Side-chain replacements in a minibinder against a bacterial four helix bundle protein

The target is a bacterial four helix bundle protein.

Target sequence: MNEQFFLPLFQSVDSTSLKKQRDNFYRLAIRYTVTRAQWNFLSVEEKIESNDARTRLHNTLIDSLNILARNMSKAGEPVDWRKTLGDDRKVIGDFACYVTAWLGIRQR

Starting binder sequence: MTLQEQLREAIERVLDVMSKMLDSPNAKKYLKDFEDADARLLRLGAEFKKQIGDGNPPPDDPAAYWEFLVVAFAVRFFKRFVLKPLL

The two are predicted to dock like this:
């Protein structure tokens, strides 16, 4: 059994500081997810003009995940999310989309 | 039923099955339902894209295709990193 891959483990967040970090990551995940979907409708010129902002958002998302994952590990989270997800920017982007869909499921 | 309505239904179905698998101590019992929902979602997404040309949705329903893209990315992550450990 590989419990390290279950996303519900974010639900073990039990401090105000961790909750704020988690919520910050969630907000960035939603923003990145929208940006990634909208990218498919941009012209070549619009892609060129917006690429730096998209890259900065992607970097900010990754930084937020790093902060959250480190501090969850210190708080006893059994899953090492940075090790699990690795350094592939596309995989982290897919994770943001998954988190966004997960939040929609839980609010239903 | 319109293609747009079928696509929204497929989106809701795959999210529902994923939620059940994540909440269940026996996710394997939903595996067939997930495989069917995933296949239907991908088929309808491809058909929707074909009808709207080069990936440009009709002006009156852009939200459905955007929602499909988000869910397709989420399902791709789920299949790669979440599904196998649940089984």
């Amino acid at each position: 059994m590989n419990e390290q891959f279950f996303l519900p483990l974010f639900q073990s967040v039990d401090s105000t500081s961790l909750k704020k970090q988690r919520d910050n990551f969630y907000r960035l995940a939603i923003r990145y997810t929208v940006t990634r979907a909208q990218w498919n409708f941009l012209s070549v010129e619009e892609k060129i003009e917006s690429n730096d902002a998209r890259t900065r958002l992607h970097n900010t998302l990754i930084d937020s995940l790093n902060i959250l994952a480190r501090n969850m590990s210190k708080a006893g989270e059994p899953v090492d999310w940075r090790k699990t997800l690795g350094d592939d920017r596309k995989v982290i982007g897919d994770f943001a989309c998954y988190v966004t869909a997960w939040l929609g499921i839980r609010q239903r | 039923m319109t293609l747009q309505e079928q696509l929204r239904e497929a989106i809701e179905r795959v999210l529902d099955v994923m939620s059940k698998m994540l909440d269940s101590p026996n996710a394997k019992k939903y595996l067939k339902d997930f495989e069917d929902a995933d296949a239907r979602l991908l088929r309808l997404g491809a058909e929707f894209k074909k009808q709207i040309g080069d990936g440009n949705p009709p002006p009156d329903d852009p939200a459905a295709y955007w929602e499909f893209l988000v869910v397709a990315f989420a399902v791709r992550f789920f299949k790669r990193f979440v599904l196998k450990p649940l089984l």

All structures and effects on binding described here are computed predictions, not laboratory measurements.

Variant 1 changes the binder's arginine 76 to valine and phenylalanine 77 to methionine, both in helix 3. In the starting design, the initial baseline, Arg76 forms a salt bridge with target Asp94 near the like-charged Arg36, while Phe77 rests against target Leu85, Asp94, Phe95 and Tyr98. The predicted grip on the target loosens. No reliable pose emerges, so lost charge pairing and lost ring packing are only possible causes.

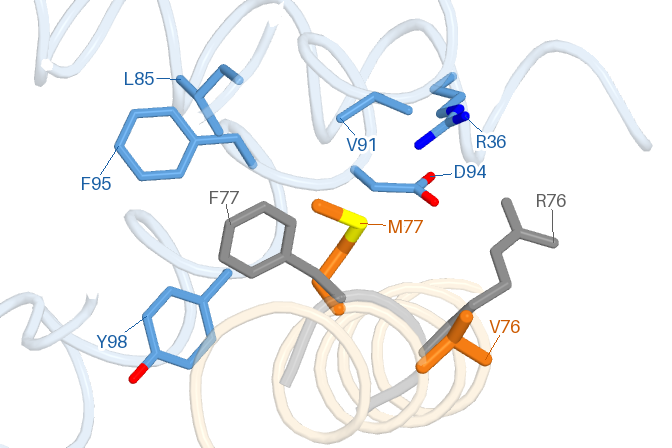
Arginine 76 to valine and phenylalanine 77 to methionine, laid onto the earlier pose, with old side chains gray, new ones orange and target residues, including Arg36, Asp94 and Tyr98, blue. Here and below, any dashes link polar atoms that lie close in one sampled model; some don't hold up in repeat predictions, and the text doesn't count them.

Variant 2 changes proline 62 to lysine and valine 70 to asparagine in helix 3. Pro62 has no consistent partner, and Val70 touches target Thr33. Versus the baseline, this is predicted to be a far stronger binder, and both replacements are carried forward. Lys62 lies against target Phe41, while Asn70 stays on Thr33. Binder Trp66 gains a hydrogen bond to the backbone of target Ala37, and binder Phe81 reaches target Leu85. Lysine's long hydrocarbon stem may suit the target's ring, but neither replacement is isolated.

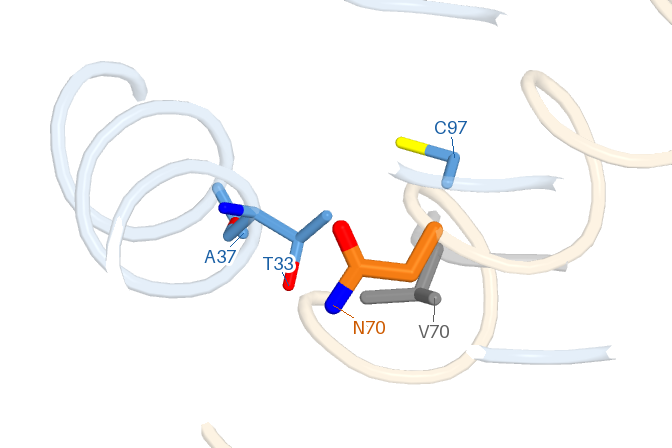
Valine 70 to asparagine, beside target Thr33, Ala37 and Cys97.

Variant 3 changes phenylalanine 73 to methionine and phenylalanine 77 to serine. Phe73, also in helix 3, meets target Arg36 and Cys97, while Phe77 occupies a pocket of target Phe6, Leu85, Asp94, Phe95 and Tyr98. The pair leaves the modelled hold far looser. The binder docks differently, with Met73 on target Ala101, Gly104 and Ile105, and Ser77 touching target Ile30 and hydrogen bonding to the backbone of Thr100 and Gly104. A small polar serine plausibly cannot anchor the original, mostly hydrophobic pocket.

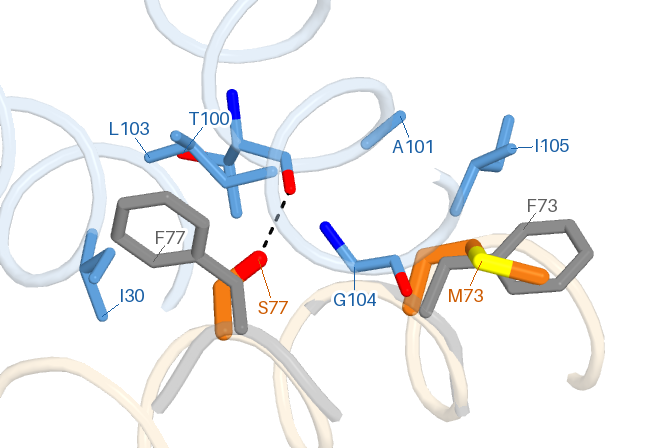
Phenylalanine 73 to methionine and phenylalanine 77 to serine near target Ile30, Thr100 and Gly104, with the old binder laid onto the new pose.

Variant 4 changes leucine 15 to phenylalanine in helix 1 and alanine 74 to lysine in helix 3. Leu15 grazes target Ala101 and Ile105, and Ala74 sits against target Cys97 and Tyr98. The computed effect on binding is strongly unfavorable. The binder cannot be placed with confidence. A long, charged lysine may not fit where alanine does, though the added ring could also contribute.

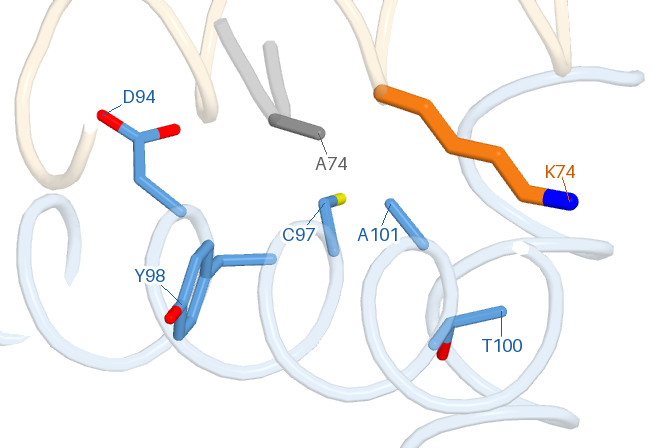
Alanine 74 to lysine, with target Asp94, Cys97 and Tyr98.

Variant 5 changes only phenylalanine 73 to glycine, removing the ring that meets target Arg36 and Cys97. Once this is done, the binder is expected to grip more tightly, and it becomes the baseline. Gly73 just brushes target Arg36, Asp94 and Cys97, while binder Leu69 and Arg76 gain packing against target Ala37 and Asp94, respectively. Removing the bulk probably lets helix 3 settle closer.

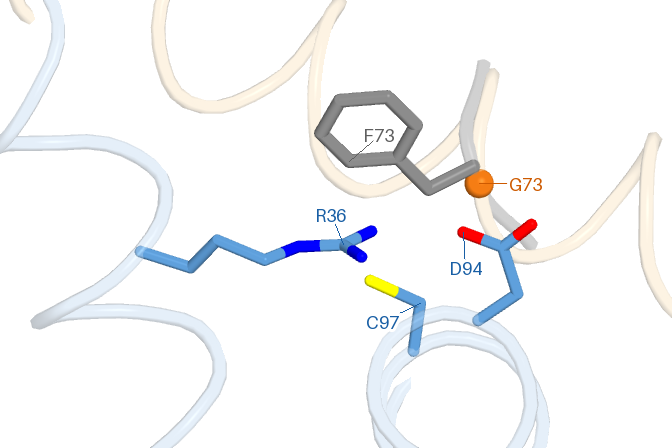
Phenylalanine 73 to glycine, facing target Arg36, Asp94 and Cys97.

Variant 6 changes lysine 49 to isoleucine in helix 2 and phenylalanine 77 to isoleucine. Lys49 touches target Phe41, and Phe77 fills its pocket. The predicted grip loosens sharply. The pose shifts and neither isoleucine finds a steady partner. Binder Met18 and Val82 leave target Tyr98, and Arg76 loses its packing against target Asp94. Disturbing two separate contact patches together may be what unseats the binder.

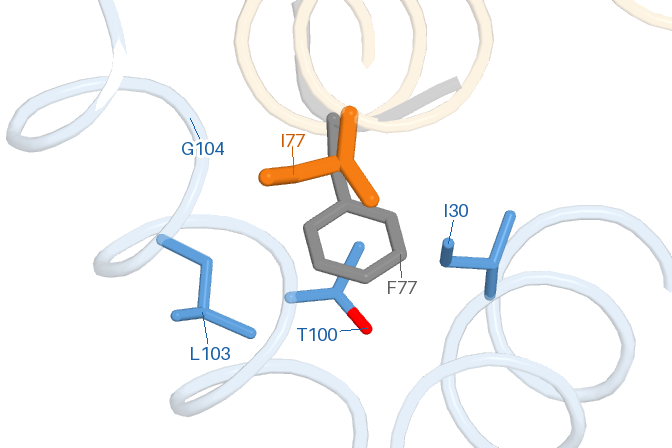
Phenylalanine 77 to isoleucine near target Ile30, Thr100 and Leu103, with the old binder laid onto the new pose.

Variant 7 changes valine 82 to phenylalanine, late in helix 3, where the valine nestles against target Phe6 and Tyr98. Versus the baseline, this is predicted to be the weaker binder. Phe82 makes no lasting contact, and the hydrogen bond from binder Trp66 to target Ala37 disappears. The ring is probably too large for the space valine uses.

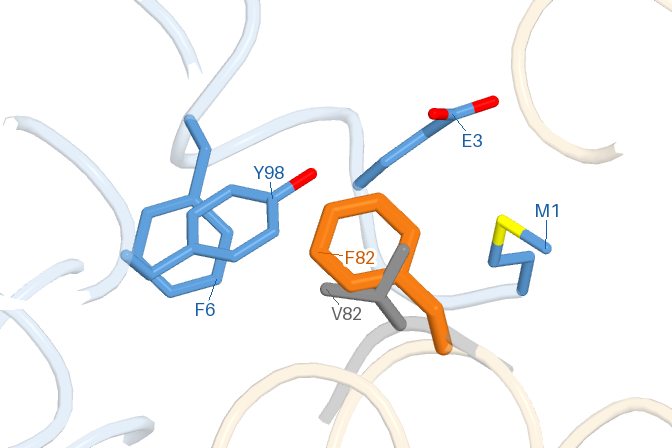
Valine 82 to phenylalanine, with target Phe6 and Tyr98.

Variant 8 changes phenylalanine 81 to asparagine in helix 3. The ring covers target Phe6, Thr84, Leu85 and Val91. The replacement leaves the computed hold much looser. Asn81 hydrogen bonds to the backbone of target Leu85, and binder Phe77 picks up target Val91, but these apparently do not repay the loss of broad hydrophobic packing.

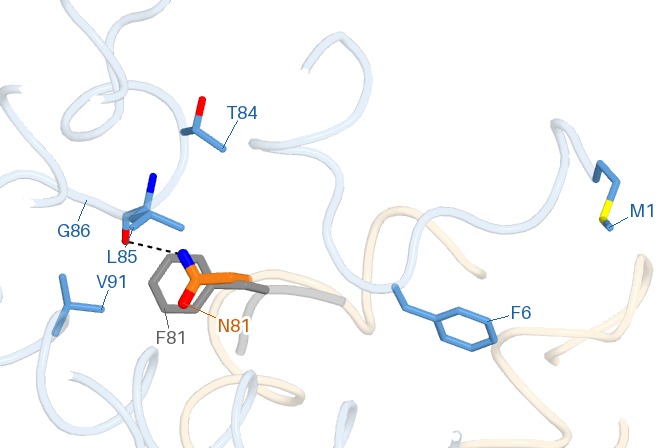
Phenylalanine 81 to asparagine, among target Phe6, Thr84, Leu85 and Val91.

Variant 9 changes serine 19 to isoleucine in helix 1 and tryptophan 66 to phenylalanine in helix 3. Ser19 skims target Ile105, while Trp66 lies across target Ala37, Gln38 and Phe41 and donates its hydrogen bond. The pair is modelled as unfavorable for binding. Phe66 keeps the packing but cannot make the bond. Ile19 meets target Met1 and Ile105, and binder Leu22 gains target Phe5 and Phe6. However, binder Leu69, Phe77 and Val82 lose target Asn40, Phe6 and Tyr98, respectively, suggesting that helix 1 gains at the expense of helix 3.

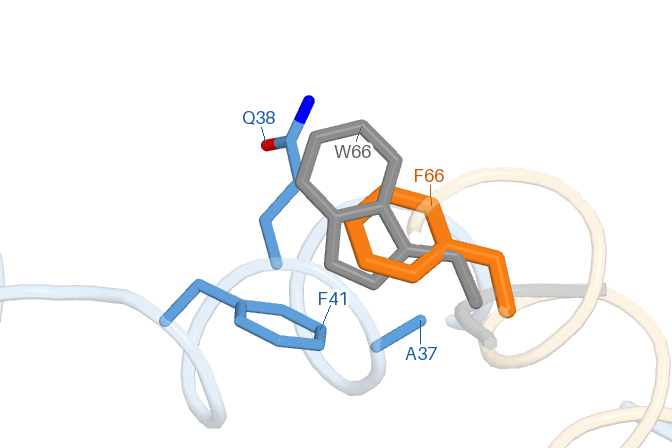
Tryptophan 66 to phenylalanine, against target Ala37, Gln38 and Phe41.

Variant 10 changes phenylalanine 77 to tryptophan, in the pocket between target Phe6, Leu85, Asp94, Phe95 and Tyr98. With this replacement made, the binder is expected to grip more loosely than the baseline. Trp77 keeps those partners except Phe6, and binder Val82 comes off target Tyr98. The larger ring seems to disturb the neighbouring packing.

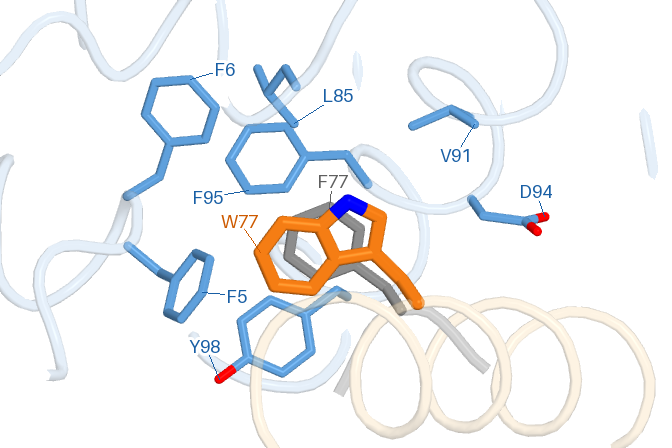
Phenylalanine 77 to tryptophan, among target Phe6, Leu85, Phe95 and Tyr98.

Variant 11 changes asparagine 70 to valine and proline 85 to arginine. Asn70 touches target Thr33 and Cys97, and Pro85, at the end of helix 3, grazes target Glu3 and Gln4. The predicted grip neither tightens nor loosens appreciably, and the baseline stays. Val70 adds target Thr100, Arg85 meets target Phe5, and binder Trp66 loses its hydrogen bond. Asparagine itself appears dispensable at position 70.

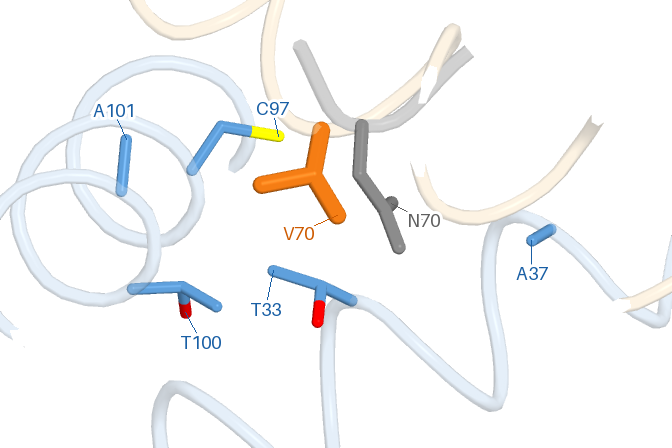
Asparagine 70 to valine, beside target Thr33, Cys97 and Thr100.

Variant 12 changes only asparagine 70 to threonine, opposite target Thr33 and Cys97. Versus the baseline, this is predicted to be about as good a binder, and it is not adopted. Thr70 keeps target Thr33 and trades Cys97 for Thr100, while binder Trp66 again loses its hydrogen bond. The site seems to accept several compact side chains.

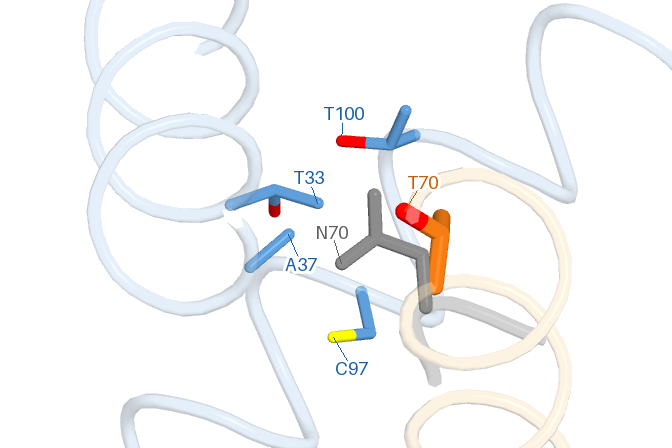
Asparagine 70 to threonine, beside target Thr33, Cys97 and Thr100.

Variant 13 changes alanine 74 to serine and phenylalanine 77 to tyrosine. Ala74 faces target Cys97 and Tyr98, next to the pocket holding Phe77. The pair leaves the modelled hold far looser. Ser74 keeps its partners and Tyr77 loses only target Phe6, so the contacts hardly explain the size of the drop. Each replacement adds a hydroxyl, which may be costly to bury without a hydrogen bond partner.

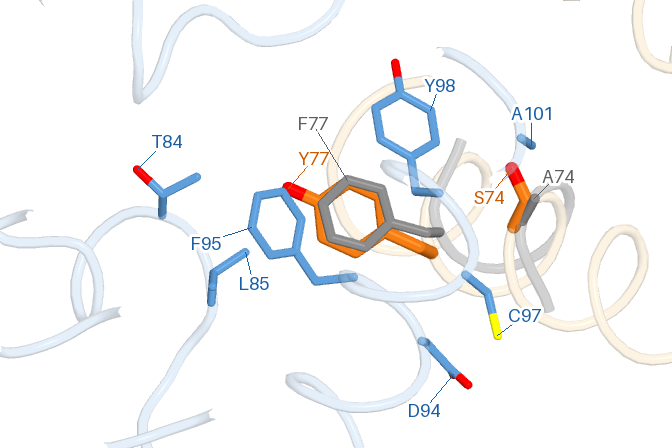
Alanine 74 to serine and phenylalanine 77 to tyrosine, with target Leu85, Phe95, Cys97 and Tyr98.

Variant 14 changes alanine 74 to methionine and phenylalanine 77 to lysine, at the same sites around target Tyr98. The computed effect on binding is strongly unfavorable. No dependable pose is found. Crowding at position 74 and a charge in the hydrophobic pocket are both plausible causes.

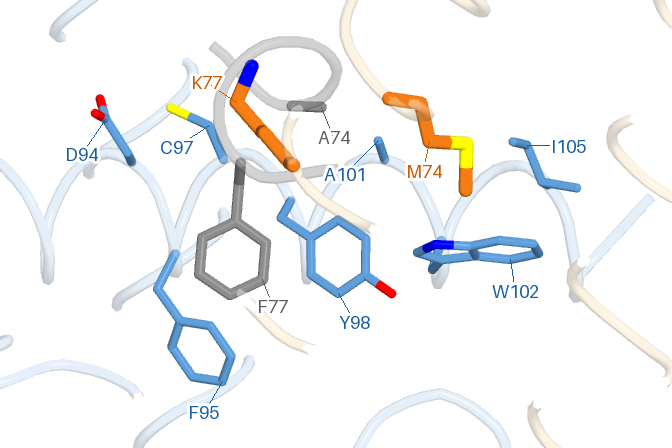
Alanine 74 to methionine and phenylalanine 77 to lysine, with target Asp94, Phe95, Cys97 and Tyr98.

Variant 15 changes tryptophan 66 to methionine and phenylalanine 81 to valine. Trp66 spans target Ala37, Gln38 and Phe41, and Phe81 covers target Phe6, Thr84, Leu85 and Val91. Once both are replaced, the binder is expected to grip about as tightly as the baseline, which stays. Met66 keeps the packing without the hydrogen bond, while Val81 only brushes target Thr84. Binder Phe77 loses target Phe6, but both it and binder Arg80 reach target Val91, perhaps compensating.

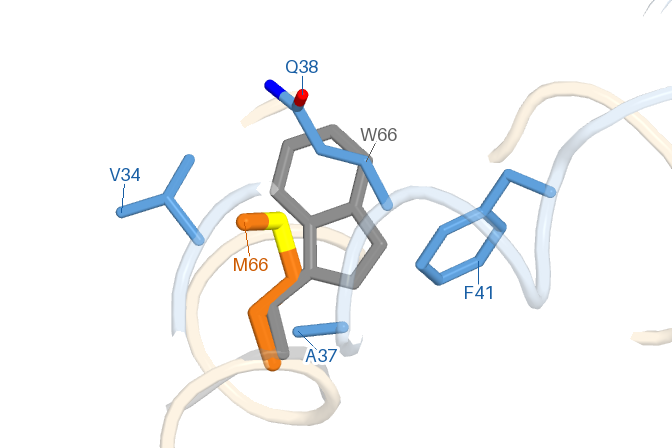
Tryptophan 66 to methionine, against target Ala37, Gln38 and Phe41.

Variant 16 combines tryptophan 66 to methionine with asparagine 70 to threonine. Trp66 has its packing and its bond to target Ala37, and Asn70 touches target Thr33 and Cys97. The predicted grip tightens, and both replacements enter the baseline. Met66 lies on target Ala37, Gln38 and Phe41, and Thr70 on target Thr33 and Thr100. Since threonine alone makes little difference, the gain likely comes from methionine or from the pairing. A flexible side chain may fit better a helical turn away from Thr70, though the contacts show no clear cause.

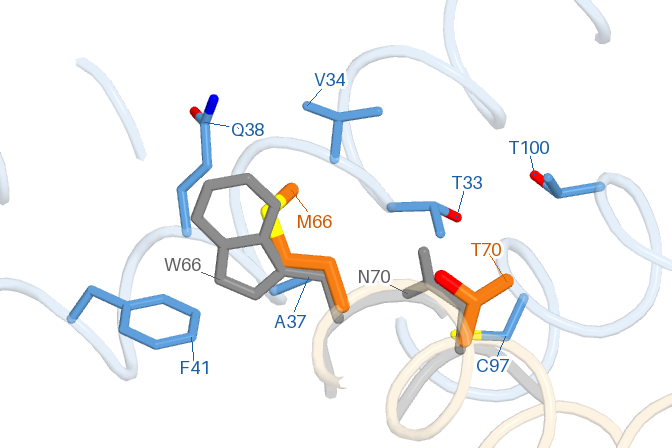
Tryptophan 66 to methionine and asparagine 70 to threonine, with target Thr33, Ala37, Phe41 and Thr100.

Variant 17 changes phenylalanine 77 to valine and phenylalanine 81 to isoleucine, whose rings share target Phe6 and Leu85. The pair leaves the modelled hold about as it was, and is not carried forward. Val77 retains target Asp94, Phe95 and Tyr98, and Ile81 meets target Pro8, Thr84 and Tyr98. Binder Arg80 now packs against target Leu85 and hydrogen bonds to its backbone. This repacking may offset the smaller side chains and other losses, including the salt bridge from binder Asp23 to target Arg106.

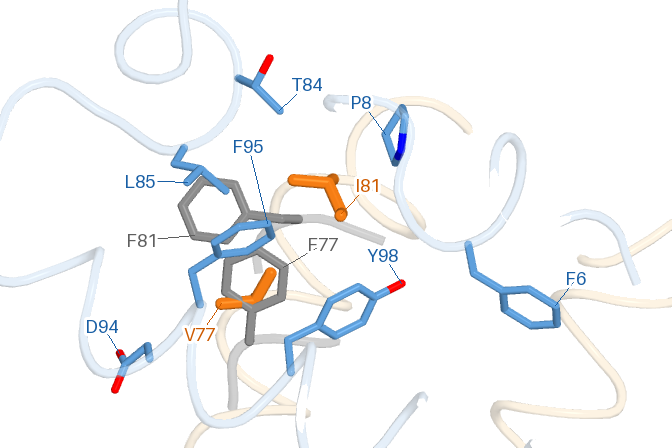
Phenylalanine 77 to valine and phenylalanine 81 to isoleucine, with target Pro8, Thr84, Phe95 and Tyr98.

Variant 18 changes leucine 69 to lysine and leucine 86 to tyrosine in helix 3. Leu69 touches target Ala37 and Asn40, while Leu86 has no regular partner. Versus the baseline, this is predicted to be the weaker binder. Lys69 keeps only target Ala37, and Tyr86 reaches target Phe5. Despite some new contacts elsewhere, binder Phe77 loses target Phe6 and binder Phe81 loses target Leu85, so gains at the edges may come at the cost of central packing.

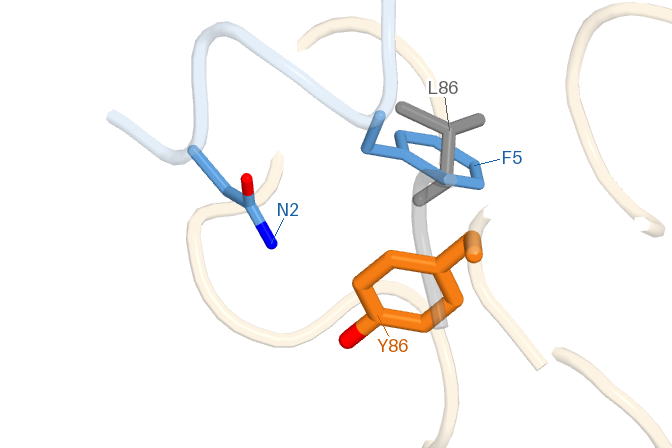
Leucine 86 to tyrosine near target Asn2 and Phe5, with the old binder laid onto the new pose.

The best design overall is variant 16. Relative to the start, it carries proline 62 to lysine, tryptophan 66 to methionine, valine 70 to threonine and phenylalanine 73 to glycine. Its interface is modelled with confidence, and it is predicted to bind far better than the starting design.

Final binder sequence: MTLQEQLREAIERVLDVMSKMLDSPNAKKYLKDFEDADARLLRLGAEFKKQIGDGNPPPDDKAAYMEFLTVAGAVRFFKRFVLKPLL

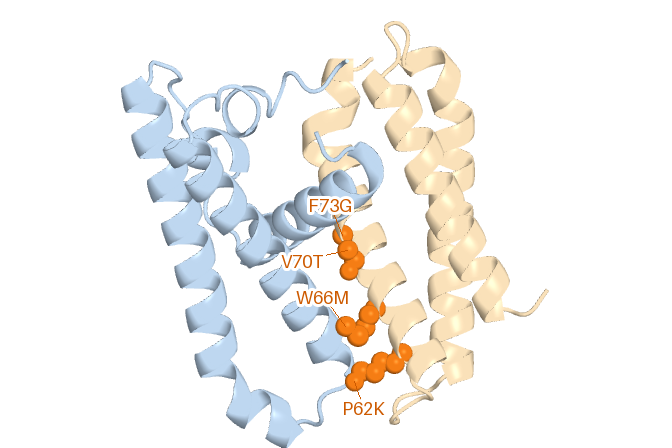
The whole final complex, with the target pale blue, the binder pale orange and side chains that differ from the start as orange spheres.

For this target, the predictions favor a closely seated helix 3 with hydrophobic side chains at binder positions 77 and 81, covering the patch around target Phe6, Leu85, Val91, Phe95 and Tyr98. Phenylalanine serves at both, although valine 77 with isoleucine 81 does about as well. The middle of the helix favors small residues: glycine at 73, alanine at 74 and a compact side chain such as threonine at 70. Lys62, Tyr65, Met66 and Leu69 supply packing around target Ala37 to Phe41, with no need for a hydrogen bond from position 66. Binder Met18, Phe78 and Val82 surround target Tyr98, while Arg76 and Asp23 pair with target Asp94 and Arg106.

The predictions disfavor phenylalanine at 73 or 82, tryptophan at 77 and asparagine at 81. Polar or charged residues at 77, anything larger than alanine at 74 and lysine at 69 also look best avoided, though that evidence comes only from paired replacements.